The target was an ArsC family subfamily protein from Pseudomonadota.

Target sequence: MFKLYGIKNCNTVKKSVDWLHSKKIDFEFMDVKKVSLDVVLLKQWVNDLPDGYSWETLVNRSGTTWRKLDDEQKKQADTQSGSFNLIIEKPSIMKRPVITKENHILTIGFNELIFSERLL

Starting nanobody, numbered sequentially along the chain: QVQLVESGGGLVQAGGSLRLSCAASGRSFSDYHMGWFRQAPGKERDIVAAILKGSGSTYYADSVKGRFTISRDNAKNTVYLQMNSLKPEDTAVYYCNANRLSKNDDENTNSWGQGTQVTVSS

A model of the two together, with the target as the first chain:
Amino acid sequence: MFKLYGIKNCNTVKKSVDWLHSKKIDFEFMDVKKVSLDVVLLKQWVNDLPDGYSWETLVNRSGTTWRKLDDEQKKQADTQSGSFNLIIEKPSIMKRPVITKENHILTIGFNELIFSERLL
Amino acid sequence: QVQLVESGGGLVQAGGSLRLSCAASGRSFSDYHMGWFRQAPGKERDIVAAILKGSGSTYYADSVKGRFTISRDNAKNTVYLQMNSLKPEDTAVYYCNANRLSKNDDENTNSWGQGTQVTVSS
């Protein structure tokens, strides 16, 4: 069973949900503003990432939440532990969606080619 | 951004072969996942094949497995689709797609070619 971690009313999440529905793929939606992410889960996620991803991939450095951070907060994202704390405190800073199977990340963000290769 | 131009389409009899090419211009071709999509008359555009950056892992739709081969040449900034044992149901406009996940963006960078017609007659 796939789990899709995201925020409602997010364009990339909507694109991803629409794609999954069009392929008749079952998934559970995990609203990151309601489901508390913790360090244990985040460490498990980054421990076995697919090719092309790293722990840095989880932090969105181009969105509104990032732009509103002060310099000290942005410096937290220079380390894995700081990034996890930032994601836990401000979930909207995490790239979305994150799609998992059995608590392992398969995809980060919407990419139809990667979705096809990893989810079909 | 990357710009894409497809070529190699045409009319072919069932059982025949065609090789599509997609020439990319712009920077950082090797950073892109590449794919081929097709759109038949009256149908939605759908994926045919993909080849991921780095590892070169490939995906094929069930309808083309064993008949089509996607490959890429990063030195020539080109992706190919070799189409063998063509069937009339392969008739479609074929589109090249380039996509990458940016570390700094919420959305991936996504580029499409203008398409090339493939027609398979029975």
């Amino acid at each position: 069973m796939f789990k899709l971690y995201g925020i409602k009313n997010c364009n990339t999440v909507k694109k991803s949900v629409d794609w999954l529905h069009s392929k008749k793929i079952d998934f559970e939606f995990m609203d990151v503003k309601k489901v508390s992410l913790d360090v244990v889960l985040l460490k498990q996620w980054v421990n076995d990432l697919p090719d092309g991803y790293s722990w840095e991939t989880l932090v969105n450095r181009s969105g509104t939440t990032w732009r509103k951070l002060d310099d000290e907060q942005k410096k937290q994202a220079d380390t894995q532990s700081g990034s996890f704390n930032l994601i836990i405190e401000k979930p909207s800073i995490m790239k979305r969606p994150v799609i998992t199977k059995e608590n392992h990340i398969l995809t980060i963000g919407f990419n139809e080619l990667i979705f096809s290769e990893r989810l079909l | 951004q990357v710009q894409l131009v497809e070529s190699g389409g045409g009319l072919v009899q069932a059982g025949g072969s065609l090789r599509l090419s997609c020439a990319a211009s712009g920077r950082s071709f090797s950073d892109y996942h590449m794919g081929w999509f097709r759109q038949a008359p009256g149908k939605e555009r759908d994926i045919v094949a993909a080849i991921l950056k780095g590892s070169g892992s490939t995906y094929y739709a069930d309808s083309v497995k064993g008949r089509f081969t996607i490959s890429r040449d990063n030195a020539k900034n080109t992706v190919y689709l070799q189409m063998n044992s063509l069937k009339p149901e392969d008739t479609a406009v074929y589109y090249c797609n380039a996509n990458r996940l940016s570390k700094n963006d919420d959305e991936n960078t996504n580029s499409w070619g203008q398409g090339t017609q493939v027609t398979v007659s029975s």

Nothing was measured in the laboratory, and every structure and outcome was a computed prediction.

In this binder, M34I/Y59D/E107P was predicted to reduce binding sharply. Y59 in CDR2 had rested against target S116, E117 and L120, while M34 in CDR1 only grazed target L113. E107 in CDR3 had formed a salt bridge with target K15 and a hydrogen bond with target N11, neither of which a proline side chain can make. The variant could not be placed reliably, and no single change could be blamed.

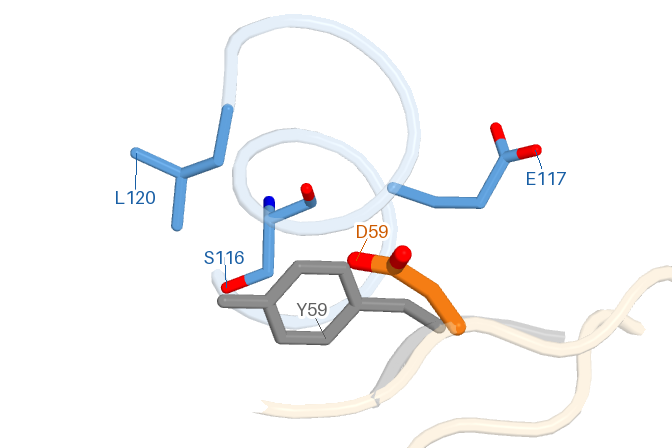
Y59D on the starting pose near target S116, E117 and L120, with the old side chain gray, the new one orange and target residues blue. Here and below, any dashes link polar atoms that lie close in one sampled model; the text counts only contacts that most of the models share.

Bearing L101Q/S102E in CDR3, the binder was predicted to bind more strongly and became the incumbent, the best design so far. The marginal contacts of L101 gave way to a hydrogen bond from Q101 to the backbone of target I108. Position 102 brushed target K95 both before and after. The new bond may have helped, but the changes were not separated.

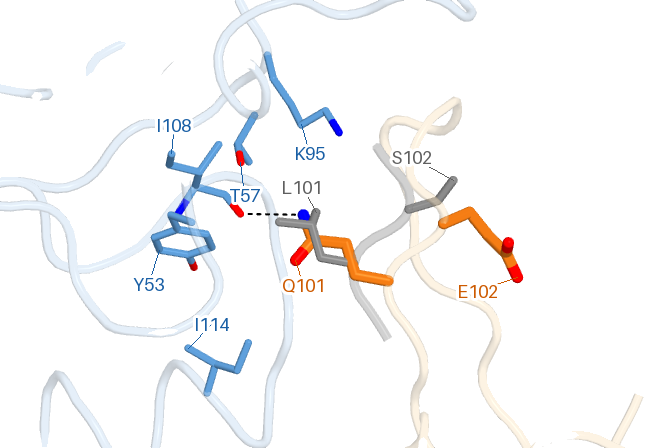
L101Q/S102E near target T57, K95, I108 and I114.

On the modelled evidence, L52Y/T58A/D106N was a large loss for binding. In CDR2, L52 had nestled against target L113, I114 and E117, with T58 at the periphery. D106 in CDR3 had hydrogen-bonded to target N60. Tyrosine may have been too bulky at 52, although no dependable complex emerged to show this.

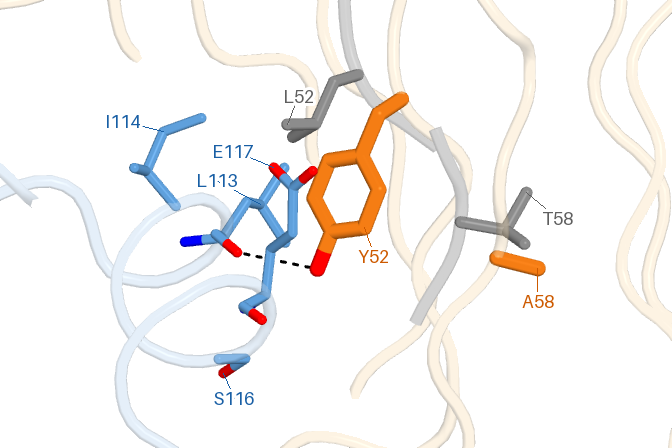
L52Y/T58A beside target L113, I114, S116 and E117.

In this binder, K53A/Y59F/D105S boosted predicted binding, and all three changes were carried forward. Position 53 in CDR2 had no steady contact either way. F59 kept the packing against target S116, E117 and L120, suggesting that the hydroxyl was dispensable. Position 105 in CDR3 lost its backbone hydrogen bond to target S62. Elsewhere, Q101 gained packing against target N111 and I114, and N104 gained a backbone hydrogen bond with target R61, although E107 lost its salt bridge.

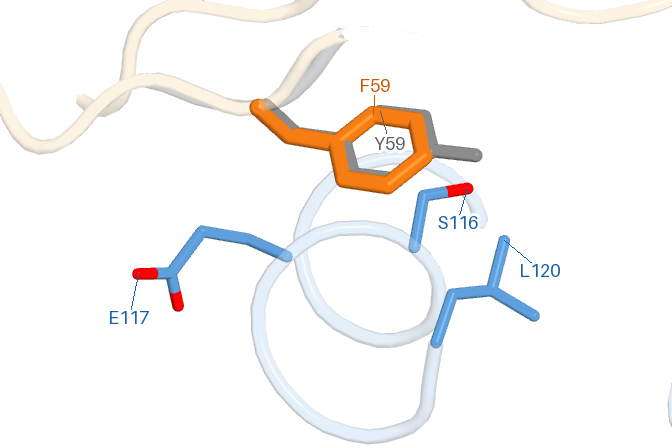
Y59F against target S116, E117 and L120.

With L52N/N104P, the binder was expected to bind far less strongly, and its position on the target was uncertain. Asparagine put a polar group where leucine had met target L113 and I114. N104 in CDR3 had formed backbone hydrogen bonds with target R61 and S62, an arrangement that proline, lacking an amide hydrogen, could disrupt. Either change might have been responsible.

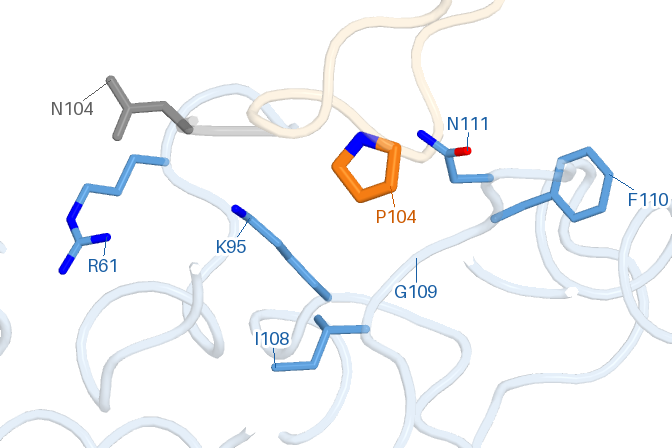
N104P on the incumbent's pose near target R61, K95 and I108 to N111.

By the prediction, F59Y/E102S/S105D, which restored three starting residues, was a loss for binding. Y59 packed as phenylalanine had, S102 made no steady contact, and D105 lay against target T12. Q101 lost target I114, and N104 lost its hold on target R61. The cost therefore plausibly arose in how CDR3 was seated.

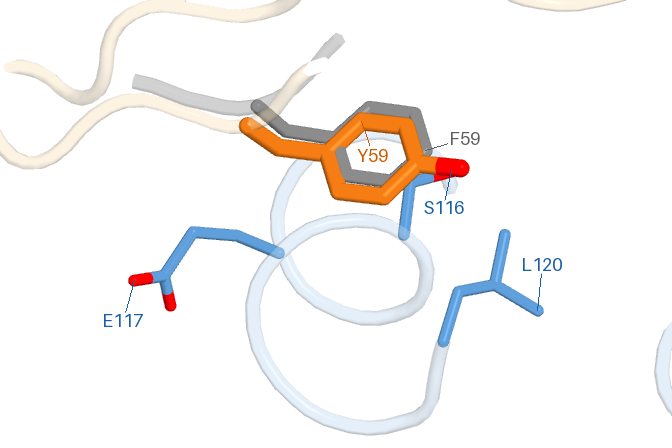
F59Y against target S116, E117 and L120.

In this binder, G35L alone greatly reduced predicted binding. G35 in CDR1 had sat just within reach of target L113, and the variant gave no reliable complex. The glycine probably left room that a leucine side chain overfilled, either at the interface or within the nanobody.

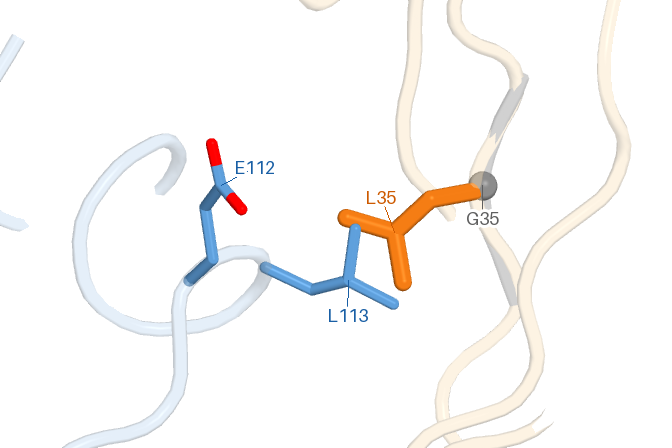
G35L on the incumbent's pose beside target E112 and L113.

Carrying A50M/D106R, the binder was computed to bind much less strongly. A50 in CDR2 had packed against target L113, while D106 had touched target T12 and K95 and hydrogen-bonded to the backbone of target R96. No new contacts could be assigned with confidence. Crowding at 50 and a positive charge near those basic target residues were both plausible causes.

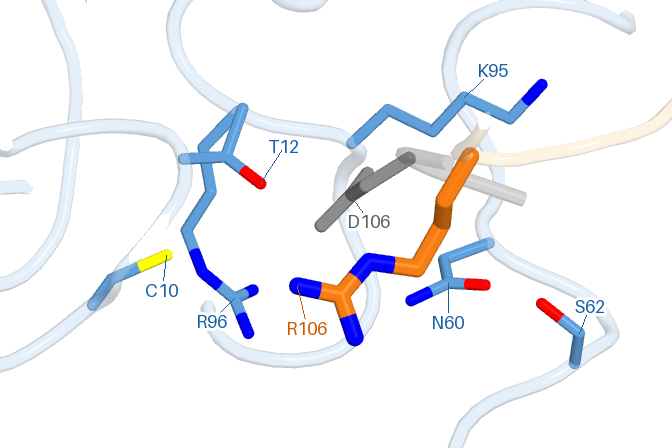
D106R among target T12, N60, S62, K95 and R96.

As modelled, L52V was a loss for binding. Valine still met target I114 and E117 but no longer reached target L113, and Q101 lost its packing against target N111 and I114. This step suggested that position 52 needed the length of leucine as well as its hydrophobicity.

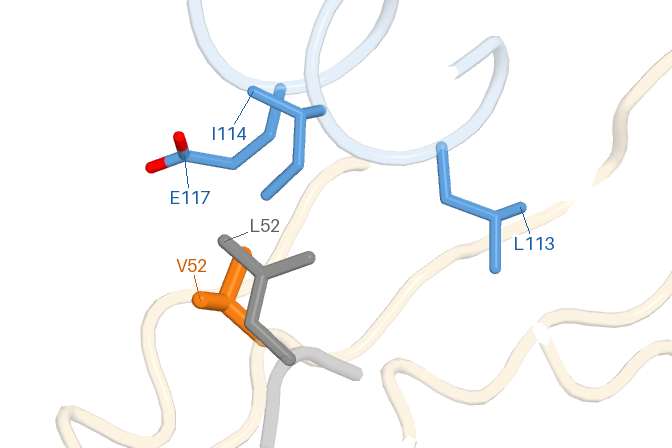
L52V beside target L113, I114 and E117.

In this binder, F59L/N104S was predicted to reduce binding severely, leaving no trustworthy pose. Leucine removed the flat ring that had covered target S116, E117 and L120. Serine could in principle keep the backbone bonds of N104, but offered less side chain to pack against target R61. The two effects were not distinguished.

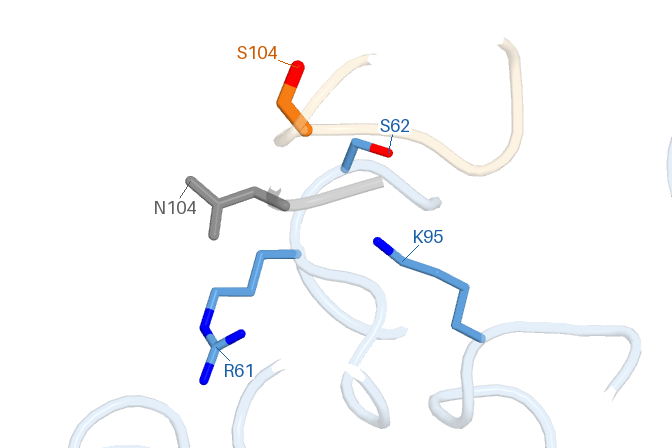
N104S near target R61, S62 and K95.

Bearing G35T/N104Q/D106R, the binder was expected to bind far more weakly and could not be positioned with confidence. The step added bulk near target L113, lengthened the side chain against target R61 and reversed a charge beside target K95 and R96. The result agreed with earlier losses involving positions 35 and 106, without isolating either.

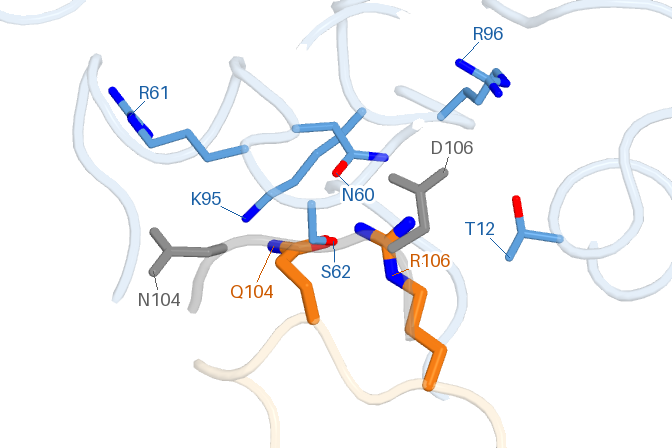
N104Q/D106R on the incumbent's pose near target T12, R61, S62, K95 and R96.

Judged by the computation, A50M on its own was a large loss for binding. Alanine had already been in contact with target L113, so the longer methionine probably lacked room, although no reliable structure showed a clash. This change could thus have accounted for the A50M/D106R result, leaving the effect of D106R unresolved.

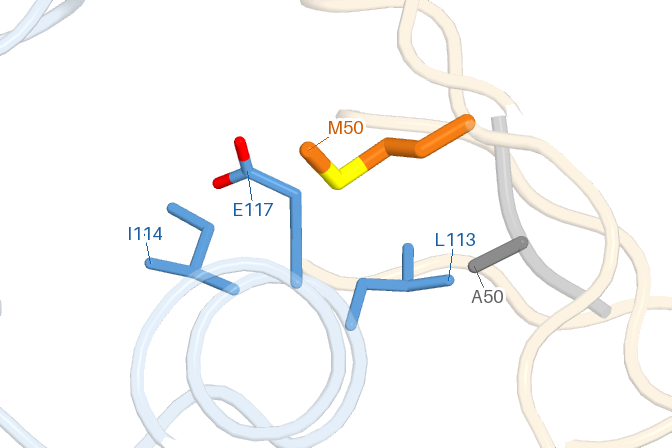
A50M beside target L113, I114 and E117.

In this binder, F59L/S105A cut predicted binding steeply, and the complex was poorly defined. S105 had only skimmed target N60, S62 and K95, whereas F59 had packed against target S116, E117 and L120. Both variants containing F59L fared badly, which pointed to a need for an aromatic ring, although that change was never made alone.

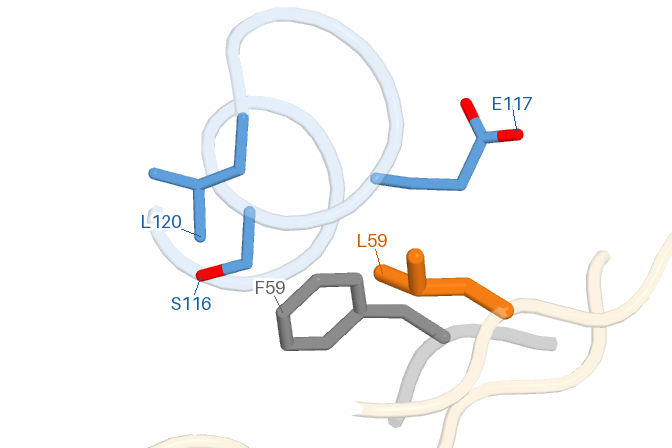
F59L against target S116, E117 and L120.

With S105E, the binder was predicted to bind less strongly. The backbones of E105 and E102 gained hydrogen bonds to target K95, and D106 gained bonds to target N60 and S62. However, Q101 lost its packing against target N111 and I114, and N104 lost its backbone bond with target R61. The added hydrogen bonds apparently did not repay this rearrangement.

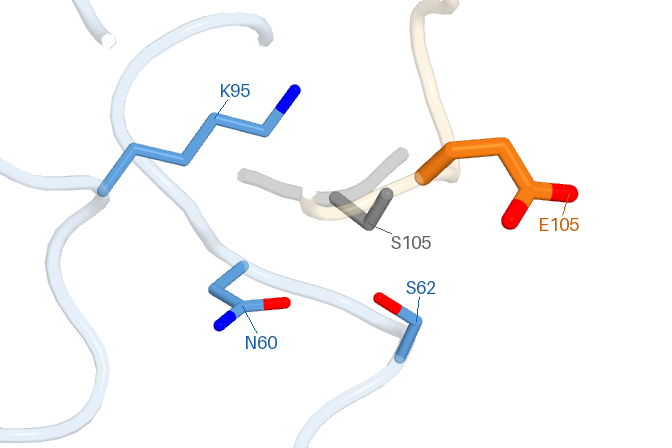
S105E near target N60, S62 and K95.

On the computed evidence, N108P in CDR3 was a gain for binding, and the variant became the incumbent. A hydrogen bond to the backbone of target F110 was exchanged for proline packing against target N111. D106 now bonded to target F110, backbone to backbone, while E107 hydrogen-bonded to target T12 and packed against target K15. Proline may have stiffened the loop in a favorable shape, outweighing the contacts Q101 lost with target I108, N111 and I114.

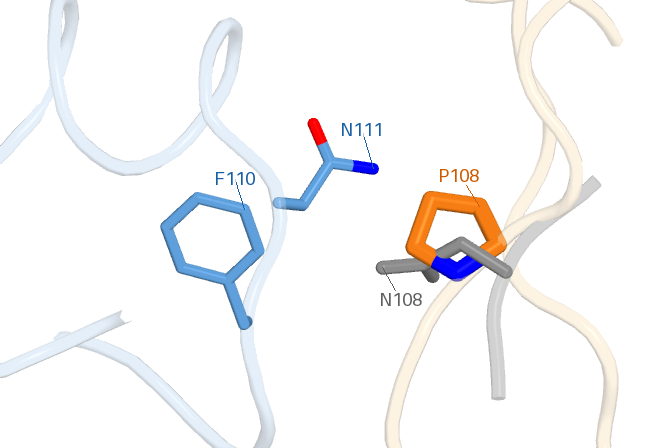
N108P beside target F110 and N111.

In this binder, A50G/S55D/P108E greatly reduced modelled binding. G50 no longer held target L113, and D55 in CDR2 brought a negative charge close to target D51, which serine had only brushed. E108 lay against target F110 instead of N111, and E107 lost its hydrogen bond to target T12 and its packing against target K15. Lost packing, repulsion and a looser loop could each have contributed.

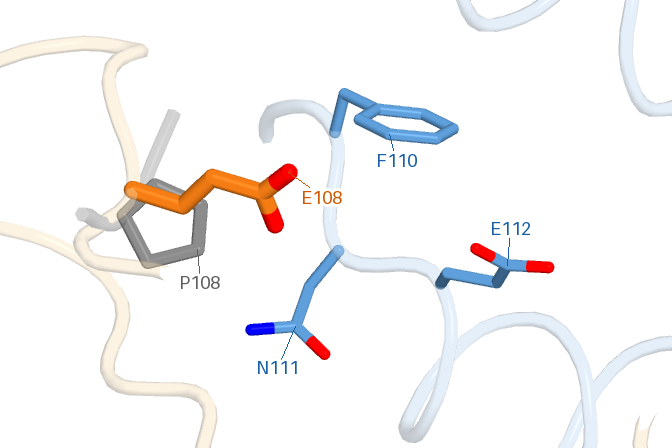
P108E near target F110, N111 and E112.

The best design overall carried K53A/Y59F/L101Q/S102E/D105S/N108P. It was predicted to bind far better than the starting nanobody, with a confidently modelled interface.

Final sequence: QVQLVESGGGLVQAGGSLRLSCAASGRSFSDYHMGWFRQAPGKERDIVAAILAGSGSTFYADSVKGRFTISRDNAKNTVYLQMNSLKPEDTAVYYCNANRQEKNSDEPTNSWGQGTQVTVSS

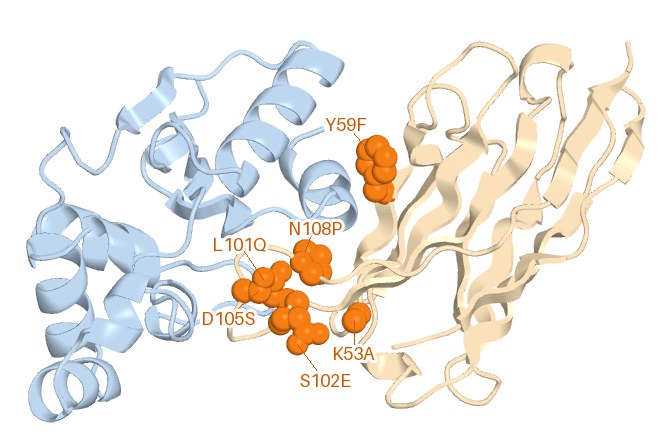
The final complex, with the target pale blue, the binder pale orange and side chains that differ from the start as orange spheres.

The predictions favored a binder that fitted closely around the target helix bearing L113, I114, S116 and E117. Binder H33, F37, I47 and S57 contributed there but were never varied. The preferred residues at the tested positions were glycine at 35, alanine at 50, leucine at 52 and an aromatic ring at 59. Added bulk at 35 or 50 and a shorter side chain at 52 were each disfavored on their own.

In CDR3, the predictions favored proline at 108 against target N111 and serine over glutamate at 105. The best loop made backbone hydrogen bonds from K103, N104 and D106 to target K95, S62 and F110, respectively, and paired the acidic E107 with target K15. Replacing N104, D106 or E107, or placing an acid at 55 near target D51, also appeared best avoided, although that evidence came only from combined changes.